Client: The target is a Streptomyces alpha-L-fucosidase C-terminal domain-containing protein, possibly just one domain of it: MAQLGDDVRFTVRPDKAFYIHSLTRPGAKLTVEAPVPVRAGDRVTMLGHDRPLTWTVSNGALVIDVPEAARRAGRHVWVFEVQWHG

The starting antibody Fv is: VH: EVQLVQSGAEVKKPGESLKISCKGSGYSFDNYAIGWVRQMPGKGLEWMGDIFPLVDYPTYSEKFKVQVTISADKSISTAYLQWSSLKASDTAMYYCARRKVSVYLYPRNPFDYWGQGTLVTVSS VL: DIVMTQTPLSLSVTPGQPASISCRSSQSLVNSNGYTNLHWYLQKPGQSPQLLIYKVSNRASGVPDRFSGSGSGTDFTLKISRVEAEDVGVYYCSQAYDYSFTFGQGTKVEIK

A model of the two together, with the target as the first chain:
Amino acid sequence: MAQLGDDVRFTVRPDKAFYIHSLTRPGAKLTVEAPVPVRAGDRVTMLGHDRPLTWTVSNGALVIDVPEAARRAGRHVWVFEVQWHG
Amino acid sequence: EVQLVQSGAEVKKPGESLKISCKGSGYSFDNYAIGWVRQMPGKGLEWMGDIFPLVDYPTYSEKFKVQVTISADKSISTAYLQWSSLKASDTAMYYCARRKVSVYLYPRNPFDYWGQGTLVTVSS
Amino acid sequence: DIVMTQTPLSLSVTPGQPASISCRSSQSLVNSNGYTNLHWYLQKPGQSPQLLIYKVSNRASGVPDRFSGSGSGTDFTLKISRVEAEDVGVYYCSQAYDYSFTFGQGTKVEIK
Repeated sequence: MAQLGDDVRFTVRPDKAFYIHSLTRPGAKLTVEAPVPVRAGDRVTMLGHDRPLTWTVSNGALVIDVPEAARRAGRHVWVFEVQWHG
Repeated sequence: EVQLVQSGAEVKKPGESLKISCKGSGYSFDNYAIGWVRQMPGKGLEWMGDIFPLVDYPTYSEKFKVQVTISADKSISTAYLQWSSLKASDTAMYYCARRKVSVYLYPRNPFDYWGQGTLVTVSS
Repeated sequence: DIVMTQTPLSLSVTPGQPASISCRSSQSLVNSNGYTNLHWYLQKPGQSPQLLIYKVSNRASGVPDRFSGSGSGTDFTLKISRVEAEDVGVYYCSQAYDYSFTFGQGTKVEIK
């Protein structure tokens, strides 16, 4: 159980955003190991952090850079918003 | 309990189209990717591609990317594998399987539950 | 891209005796955080594949402790300490290091 990533949930708002809900404080990078429809110029943000986060697609996965300020901004949950072009 | 139930066996002719399904139940469908795996008669397992049904976004192995279409309808917890024009060489067993979508730099999760398989026979 | 090579391709074992299956990858399966994306599946006759071992050495739920996995880098081994009749089937290793999942050719285990 603990080794299969049970601490994350995903939701969507169609034609608005894809959300990642982490119940664990993230490291410097957050990787979504599934195909997601991001495009050049799409914004990634985190609740409680005022600057957009940088990101890349590497090896078919979305990789989000999570600066220390963003990692510290959460308490019980870290919520990432990824623009969705549906 | 976790289940992946696939559509029934198909007997088709070359050139016909086909769409087979994989319906998940007993778990949170939104947190899992669905993979499709081919097993030709008497042969091993070949990964064809994955889909993350939450966003209906597939990826494909290089071998299969122009041969099949993978899609999903998350409102009914179902993934699909589809051919526009079957060939006799498409005769095989087709499995769906789920894997938990992981974040952070952890190892990619295995396919922990598999469907019962759908036998597709393509012959003239 | 990553090729998984299993040896032997077929194995005939007397009940109660050990069995060992080798799996070699064409490149290292260790990711940047030190985890190894190598899994083992068993397909019993007439059945769907089932997860046996994940991340080199972790047994899936319900898998008896006579099954063990080991290895690192490019060389991995599945061992069955005492083969039982219910262990017959085809064993597959797989990699999940890059996004493309790859299976080995399979090793058929039979009872002598």

Consultant: Every structure and binding change here is a computational prediction, not an observation.

Client: Numbering each chain sequentially, with H: for heavy, L: for light and no prefix for the target, what does L:Y54V do?

Consultant: Framework residue L:Y54 rests against Q3 and hydrogen-bonds to it. The edit is expected to leave affinity about the same, so the baseline, our best design so far, stays. Valine only grazes A2, suggesting the Q3 contacts contribute little.

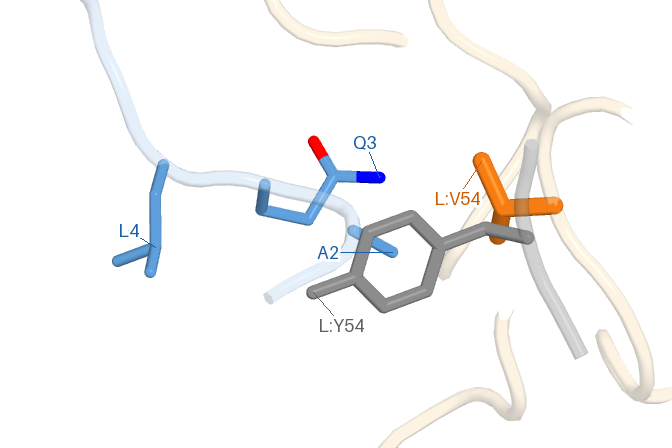
L:Y54V near A2, Q3 and L4, with the old side chain gray, the new one orange and target residues blue. Here and below, any dashes link polar atoms that lie close in one sampled model; a bond that most other predictions lack is treated as absent in the text.

Client: What about H:N31F/H:Y104G?

Consultant: H:N31 in CDR-H1 brushes V8, R9 and F10. H:Y104 in CDR-H3 lies against P26 and hydrogen-bonds to S22 and the backbones of T24 and T31. The pair is expected to reduce affinity and is dropped. No reliable binding arrangement emerges. Glycine may loosen the loop, but either edit could be responsible.

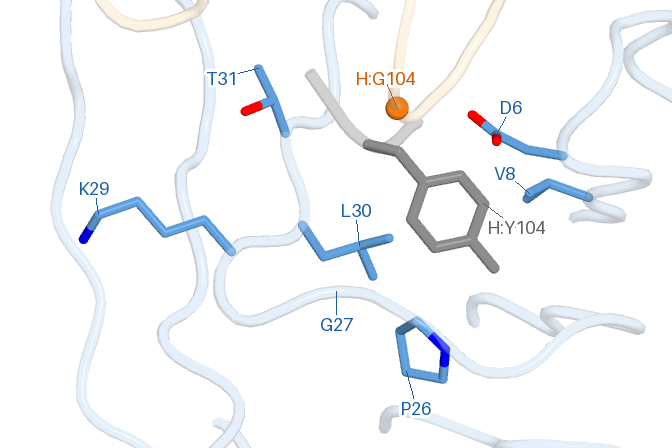
H:Y104G with target residues including P26, L30 and T31.

Client: And H:P58T?

Consultant: This CDR-H2 proline only just reaches P35. Threonine is expected to reduce affinity, so proline stays. The resulting complex is too uncertain to interpret, though proline's rigid ring may help shape the loop.

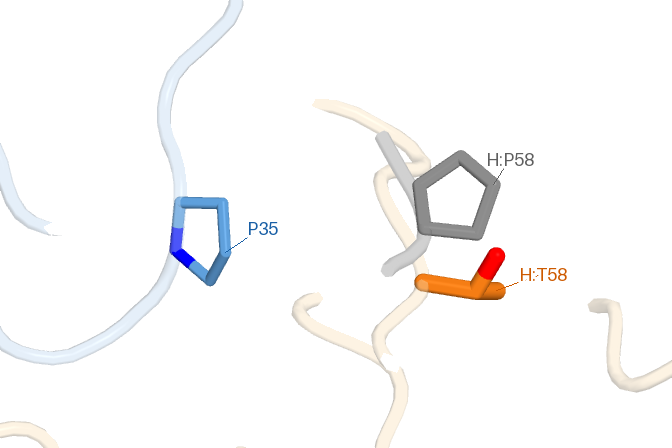
H:P58T beside target P35.

Client: How does L:Y54R fare?

Consultant: It replaces the tyrosine that bonds to Q3. Expected affinity hardly moves, and the baseline stands. Arginine finds no lasting partner, again suggesting that this contact is dispensable.

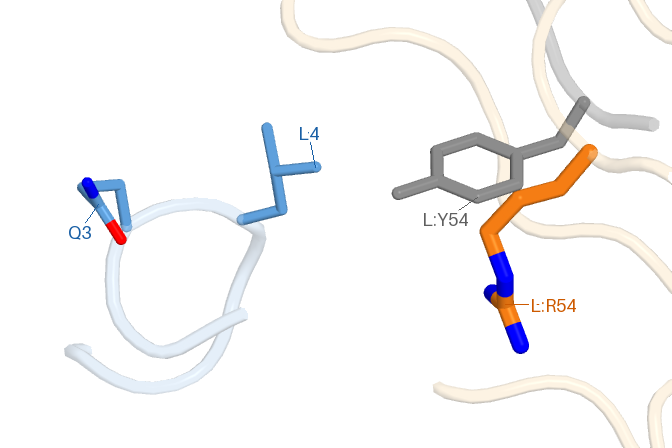
L:Y54R near target Q3 and L4.

Client: What happens with H:N109I?

Consultant: H:N109 in CDR-H3 touches L4 and hydrogen-bonds to its backbone. The edit is expected to enhance affinity and joins the baseline. Isoleucine gives up the bond but still meets L4. A nonpolar neighbor may suit that leucine better, since burying an amide means stripping away its water.

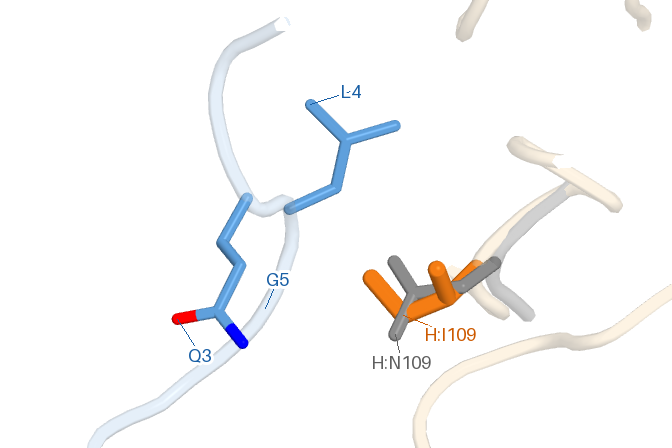
H:N109I with target Q3, L4 and G5.

Client: What about H:L54F/H:R108G?

Consultant: H:L54 in CDR-H2 nestles among F10, T11, V12 and F18, while H:R108 in CDR-H3 forms a salt bridge with E33. This trial is expected to reduce affinity sharply, and neither edit is kept. The binder cannot be placed with confidence. Crowding by phenylalanine and loss of the charge pair are both plausible, but cannot be separated.

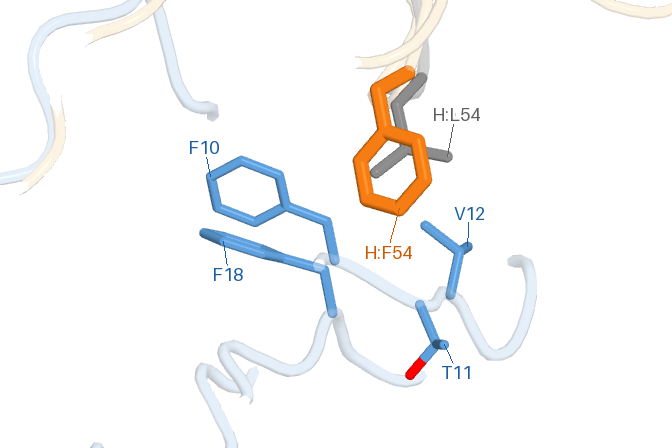
H:L54F among target F10, T11, V12 and F18.

Client: And H:Y32E/H:F52W?

Consultant: H:Y32 in CDR-H1 has no stable target contact, whereas H:F52 in CDR-H2 meets F10, F18, A34, P35 and V36. Affinity is expected to stay similar, so the baseline holds. Glutamate finds no partner, and tryptophan keeps those contacts while adding V32. This hydrophobic patch seems to accept a larger ring without clear benefit.

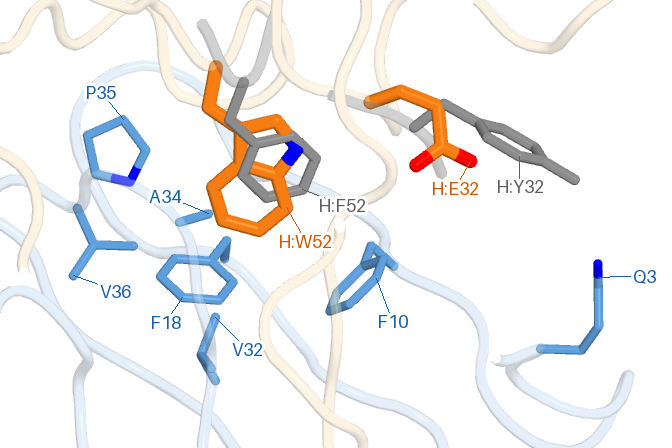
H:Y32E/H:F52W with target residues including F10, F18, V32 and P35.

Client: What does H:A33L do?

Consultant: This CDR-H1 alanine makes no consistent contact. Leucine is expected to enhance affinity and is carried forward. It reaches A34 and P35, and H:N31 settles against F10. Filling that nonpolar space apparently outweighs losing the H:R99 bond to the E33 backbone and the L:Y99 contacts with P35 and G60.

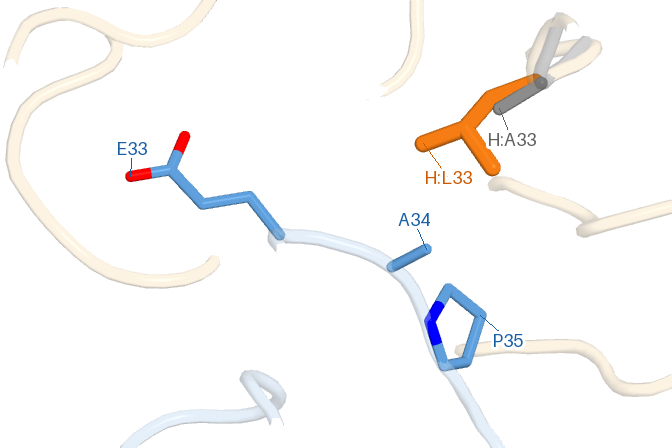
H:A33L beside target E33, A34 and P35.

Client: How about H:L105Q?

Consultant: H:L105 in CDR-H3 leans on T31. No real change in affinity is expected, and leucine stays. Glutamine merely skims L4, while L:Y99 trades N59 for P35 and G60. The leucine's contact therefore looks minor.

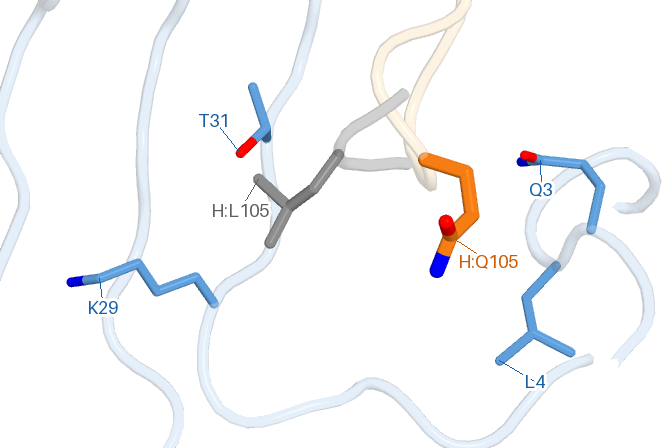
H:L105Q with target Q3, L4, K29 and T31.

Client: And H:V55I?

Consultant: H:V55 in CDR-H2 sits against F18, P37 and W84. The edit is expected to reduce affinity and is set aside. Isoleucine keeps P37 and W84 but loses F18, and H:F52 loses V36. The extra carbon may disturb a snug fit.

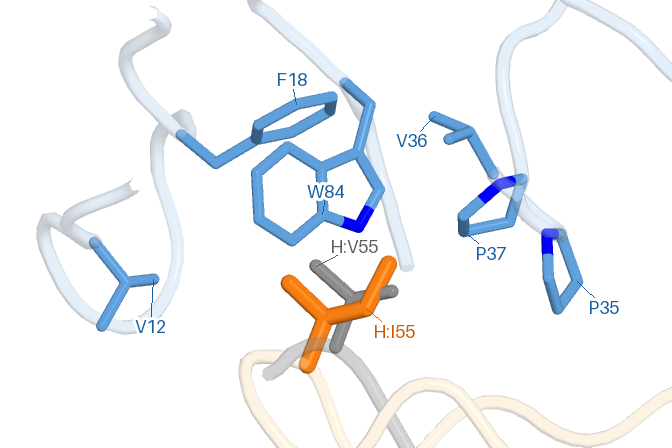
H:V55I with target residues including F18, V36, P37 and W84.

Client: What comes of H:N31W?

Consultant: H:N31 now touches F10 and hydrogen-bonds to its backbone. Tryptophan is expected to reduce affinity, so it is not adopted. It keeps both interactions and adds R9, so the contacts do not explain the decline.

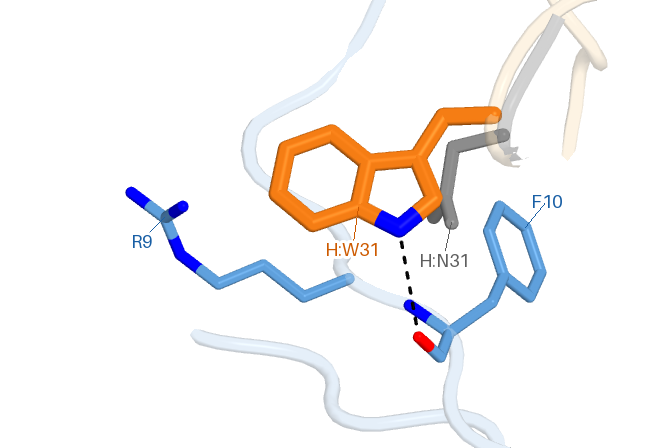
H:N31W beside target R9 and F10.

Client: What about H:L33K/H:V55I?

Consultant: H:L33 covers A34 and P35, and H:V55 meets F18, P37 and W84. Together the edits are expected to reduce affinity, and both are discarded. Lysine scarcely reaches E33, isoleucine swaps P37 for P35, and H:F52 and H:Y57 lose V36, although H:R99 gains a salt bridge to E33. A charge may suit this nonpolar spot poorly, but H:V55I is unfavorable alone, so lysine's share is unclear.

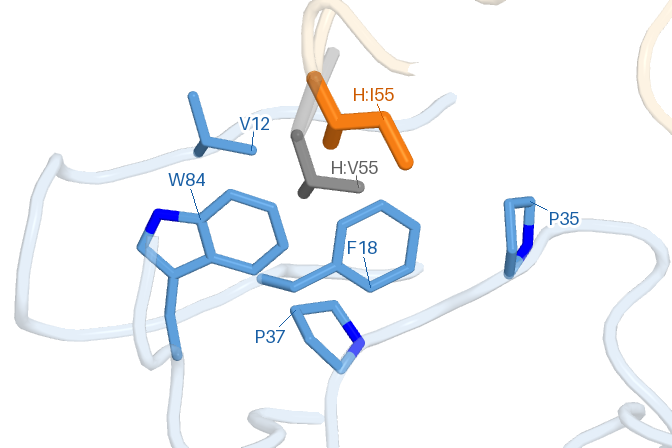
H:V55I with target residues including F18, P35 and W84.

Client: And H:N31Q?

Consultant: The asparagine again starts against F10, bonded to its backbone. Glutamine is expected to enhance affinity and enters the baseline. It retains those interactions and reaches R9, while L:Y99 gains G60. Tryptophan makes the same contacts, so the difference may be that a slim, flexible amide bonds with less strain.

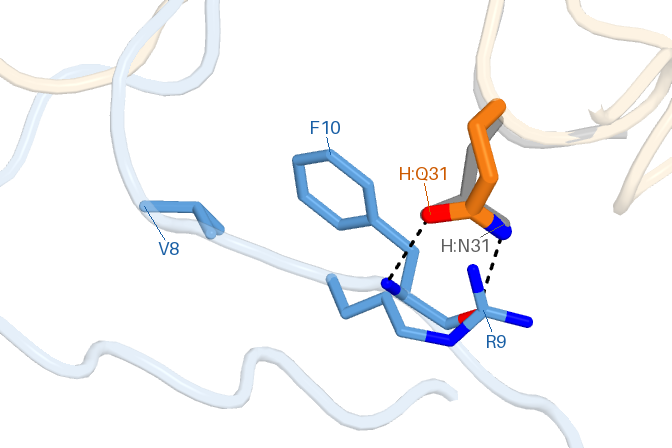
H:N31Q with target V8, R9 and F10.

Client: What does H:S102A do?

Consultant: H:S102 in CDR-H3 pairs backbone to backbone with E33. Affinity is expected to be essentially unchanged, leaving the baseline as it is. Alanine keeps that bond, which needs no side-chain hydroxyl, and also rests against E33.

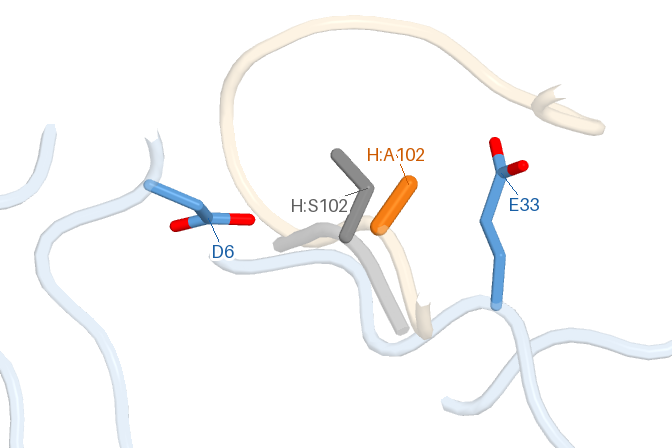
H:S102A near target D6 and E33.

Client: And the combination H:S102A/L:A96M?

Consultant: The serine has its backbone bond to E33, and L:A96 in CDR-L3 has no persistent target contact. This pair is expected to enhance affinity, and both edits are kept. Alanine behaves as before, methionine makes no stable target contact, and L:Y99 gains P35. Since H:S102A alone is neutral, methionine probably matters, by itself or with alanine, perhaps by supporting the neighboring loops.

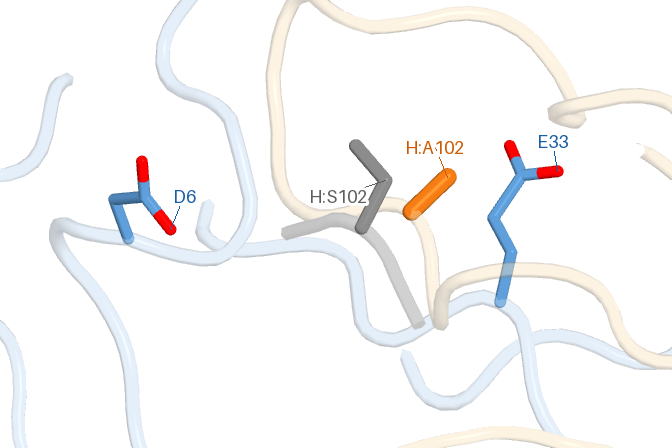
H:S102A with target D6 and E33.

Client: How does H:L33M fare?

Consultant: The leucine lies over A34 and P35. Methionine is expected to reduce affinity, so leucine remains. It touches the same residues, while H:T59 loses P35, H:V103 gains F10 and H:I109 regains L4. These mixed shifts give no clear explanation, though branched leucine may fit more firmly than flexible methionine.

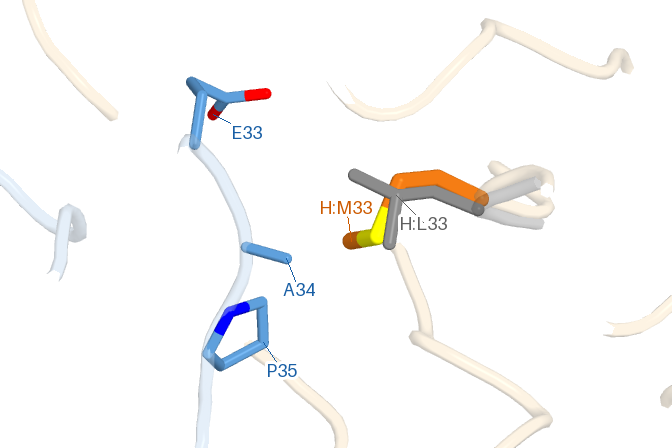
H:L33M beside target E33, A34 and P35.

Client: What about H:V55I/H:Y104S?

Consultant: H:V55 contacts F18, P37 and W84, while H:Y104 now rests on L30 and pairs with the T31 backbone. The trial is expected to reduce affinity, and the baseline is retained. Isoleucine adds V12, serine keeps the backbone bond but loses L30, and H:F52 loses P35 and V36. That echoes the disturbance from H:V55I alone, leaving serine's effect uncertain.

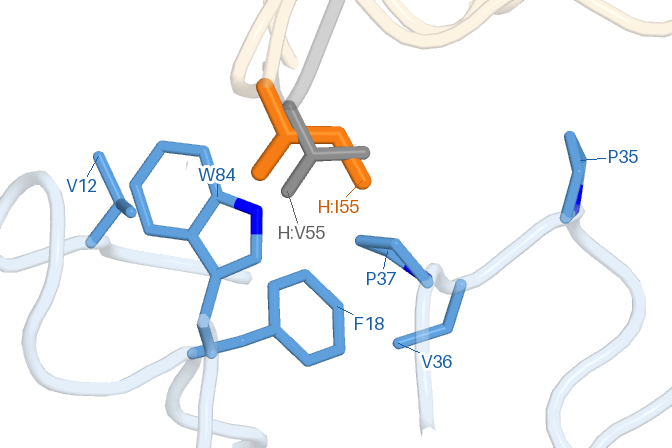
H:V55I with target residues including V12, F18, P37 and W84.

Client: Which design comes out best overall?

Consultant: The one carrying H:N31Q/H:A33L/H:S102A/H:N109I/L:A96M. Its interface is confidently modelled, and together these edits are expected to enhance affinity greatly over the start. Its sequence is: VH: EVQLVQSGAEVKKPGESLKISCKGSGYSFDQYLIGWVRQMPGKGLEWMGDIFPLVDYPTYSEKFKVQVTISADKSISTAYLQWSSLKASDTAMYYCARRKVAVYLYPRIPFDYWGQGTLVTVSS VL: DIVMTQTPLSLSVTPGQPASISCRSSQSLVNSNGYTNLHWYLQKPGQSPQLLIYKVSNRASGVPDRFSGSGSGTDFTLKISRVEAEDVGVYYCSQMYDYSFTFGQGTKVEIK

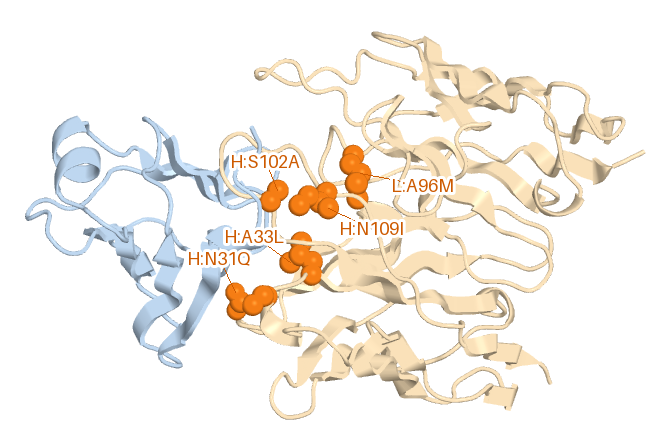
The whole final complex, with the target pale blue, the binder pale orange and side chains that differ from the start as orange spheres.

Client: So what does this target want from a binder?

Consultant: The predictions favor closely fitted hydrophobic cover over F10, F18 and A34 through P37. That means leucine at H:33 and H:54, valine at H:55 and an aromatic ring at H:52, supported by the unedited H:Y57 and H:V101.

Around that core, they favor glutamine at H:31 bonding to the F10 backbone, isoleucine at H:109, although its L4 contact comes and goes, and methionine at L:96 alongside alanine at H:102. The best design also keeps the CDR-H3 backbone bonds to T31 and E33, the H:R108 salt bridge to E33, and backbone bonds from L:Y97 and L:Y99 to N59. The edits at L:54 and H:105 make little difference.

They disfavor isoleucine at H:55, methionine at H:33, tryptophan at H:31 and threonine at H:58. H:L54F/H:R108G is the costliest change, and H:N31F, H:L33K and shrinking H:Y104 also warrant caution, though all of these appear only in pairs. Side-chain fit seems to matter more than simply adding contacts.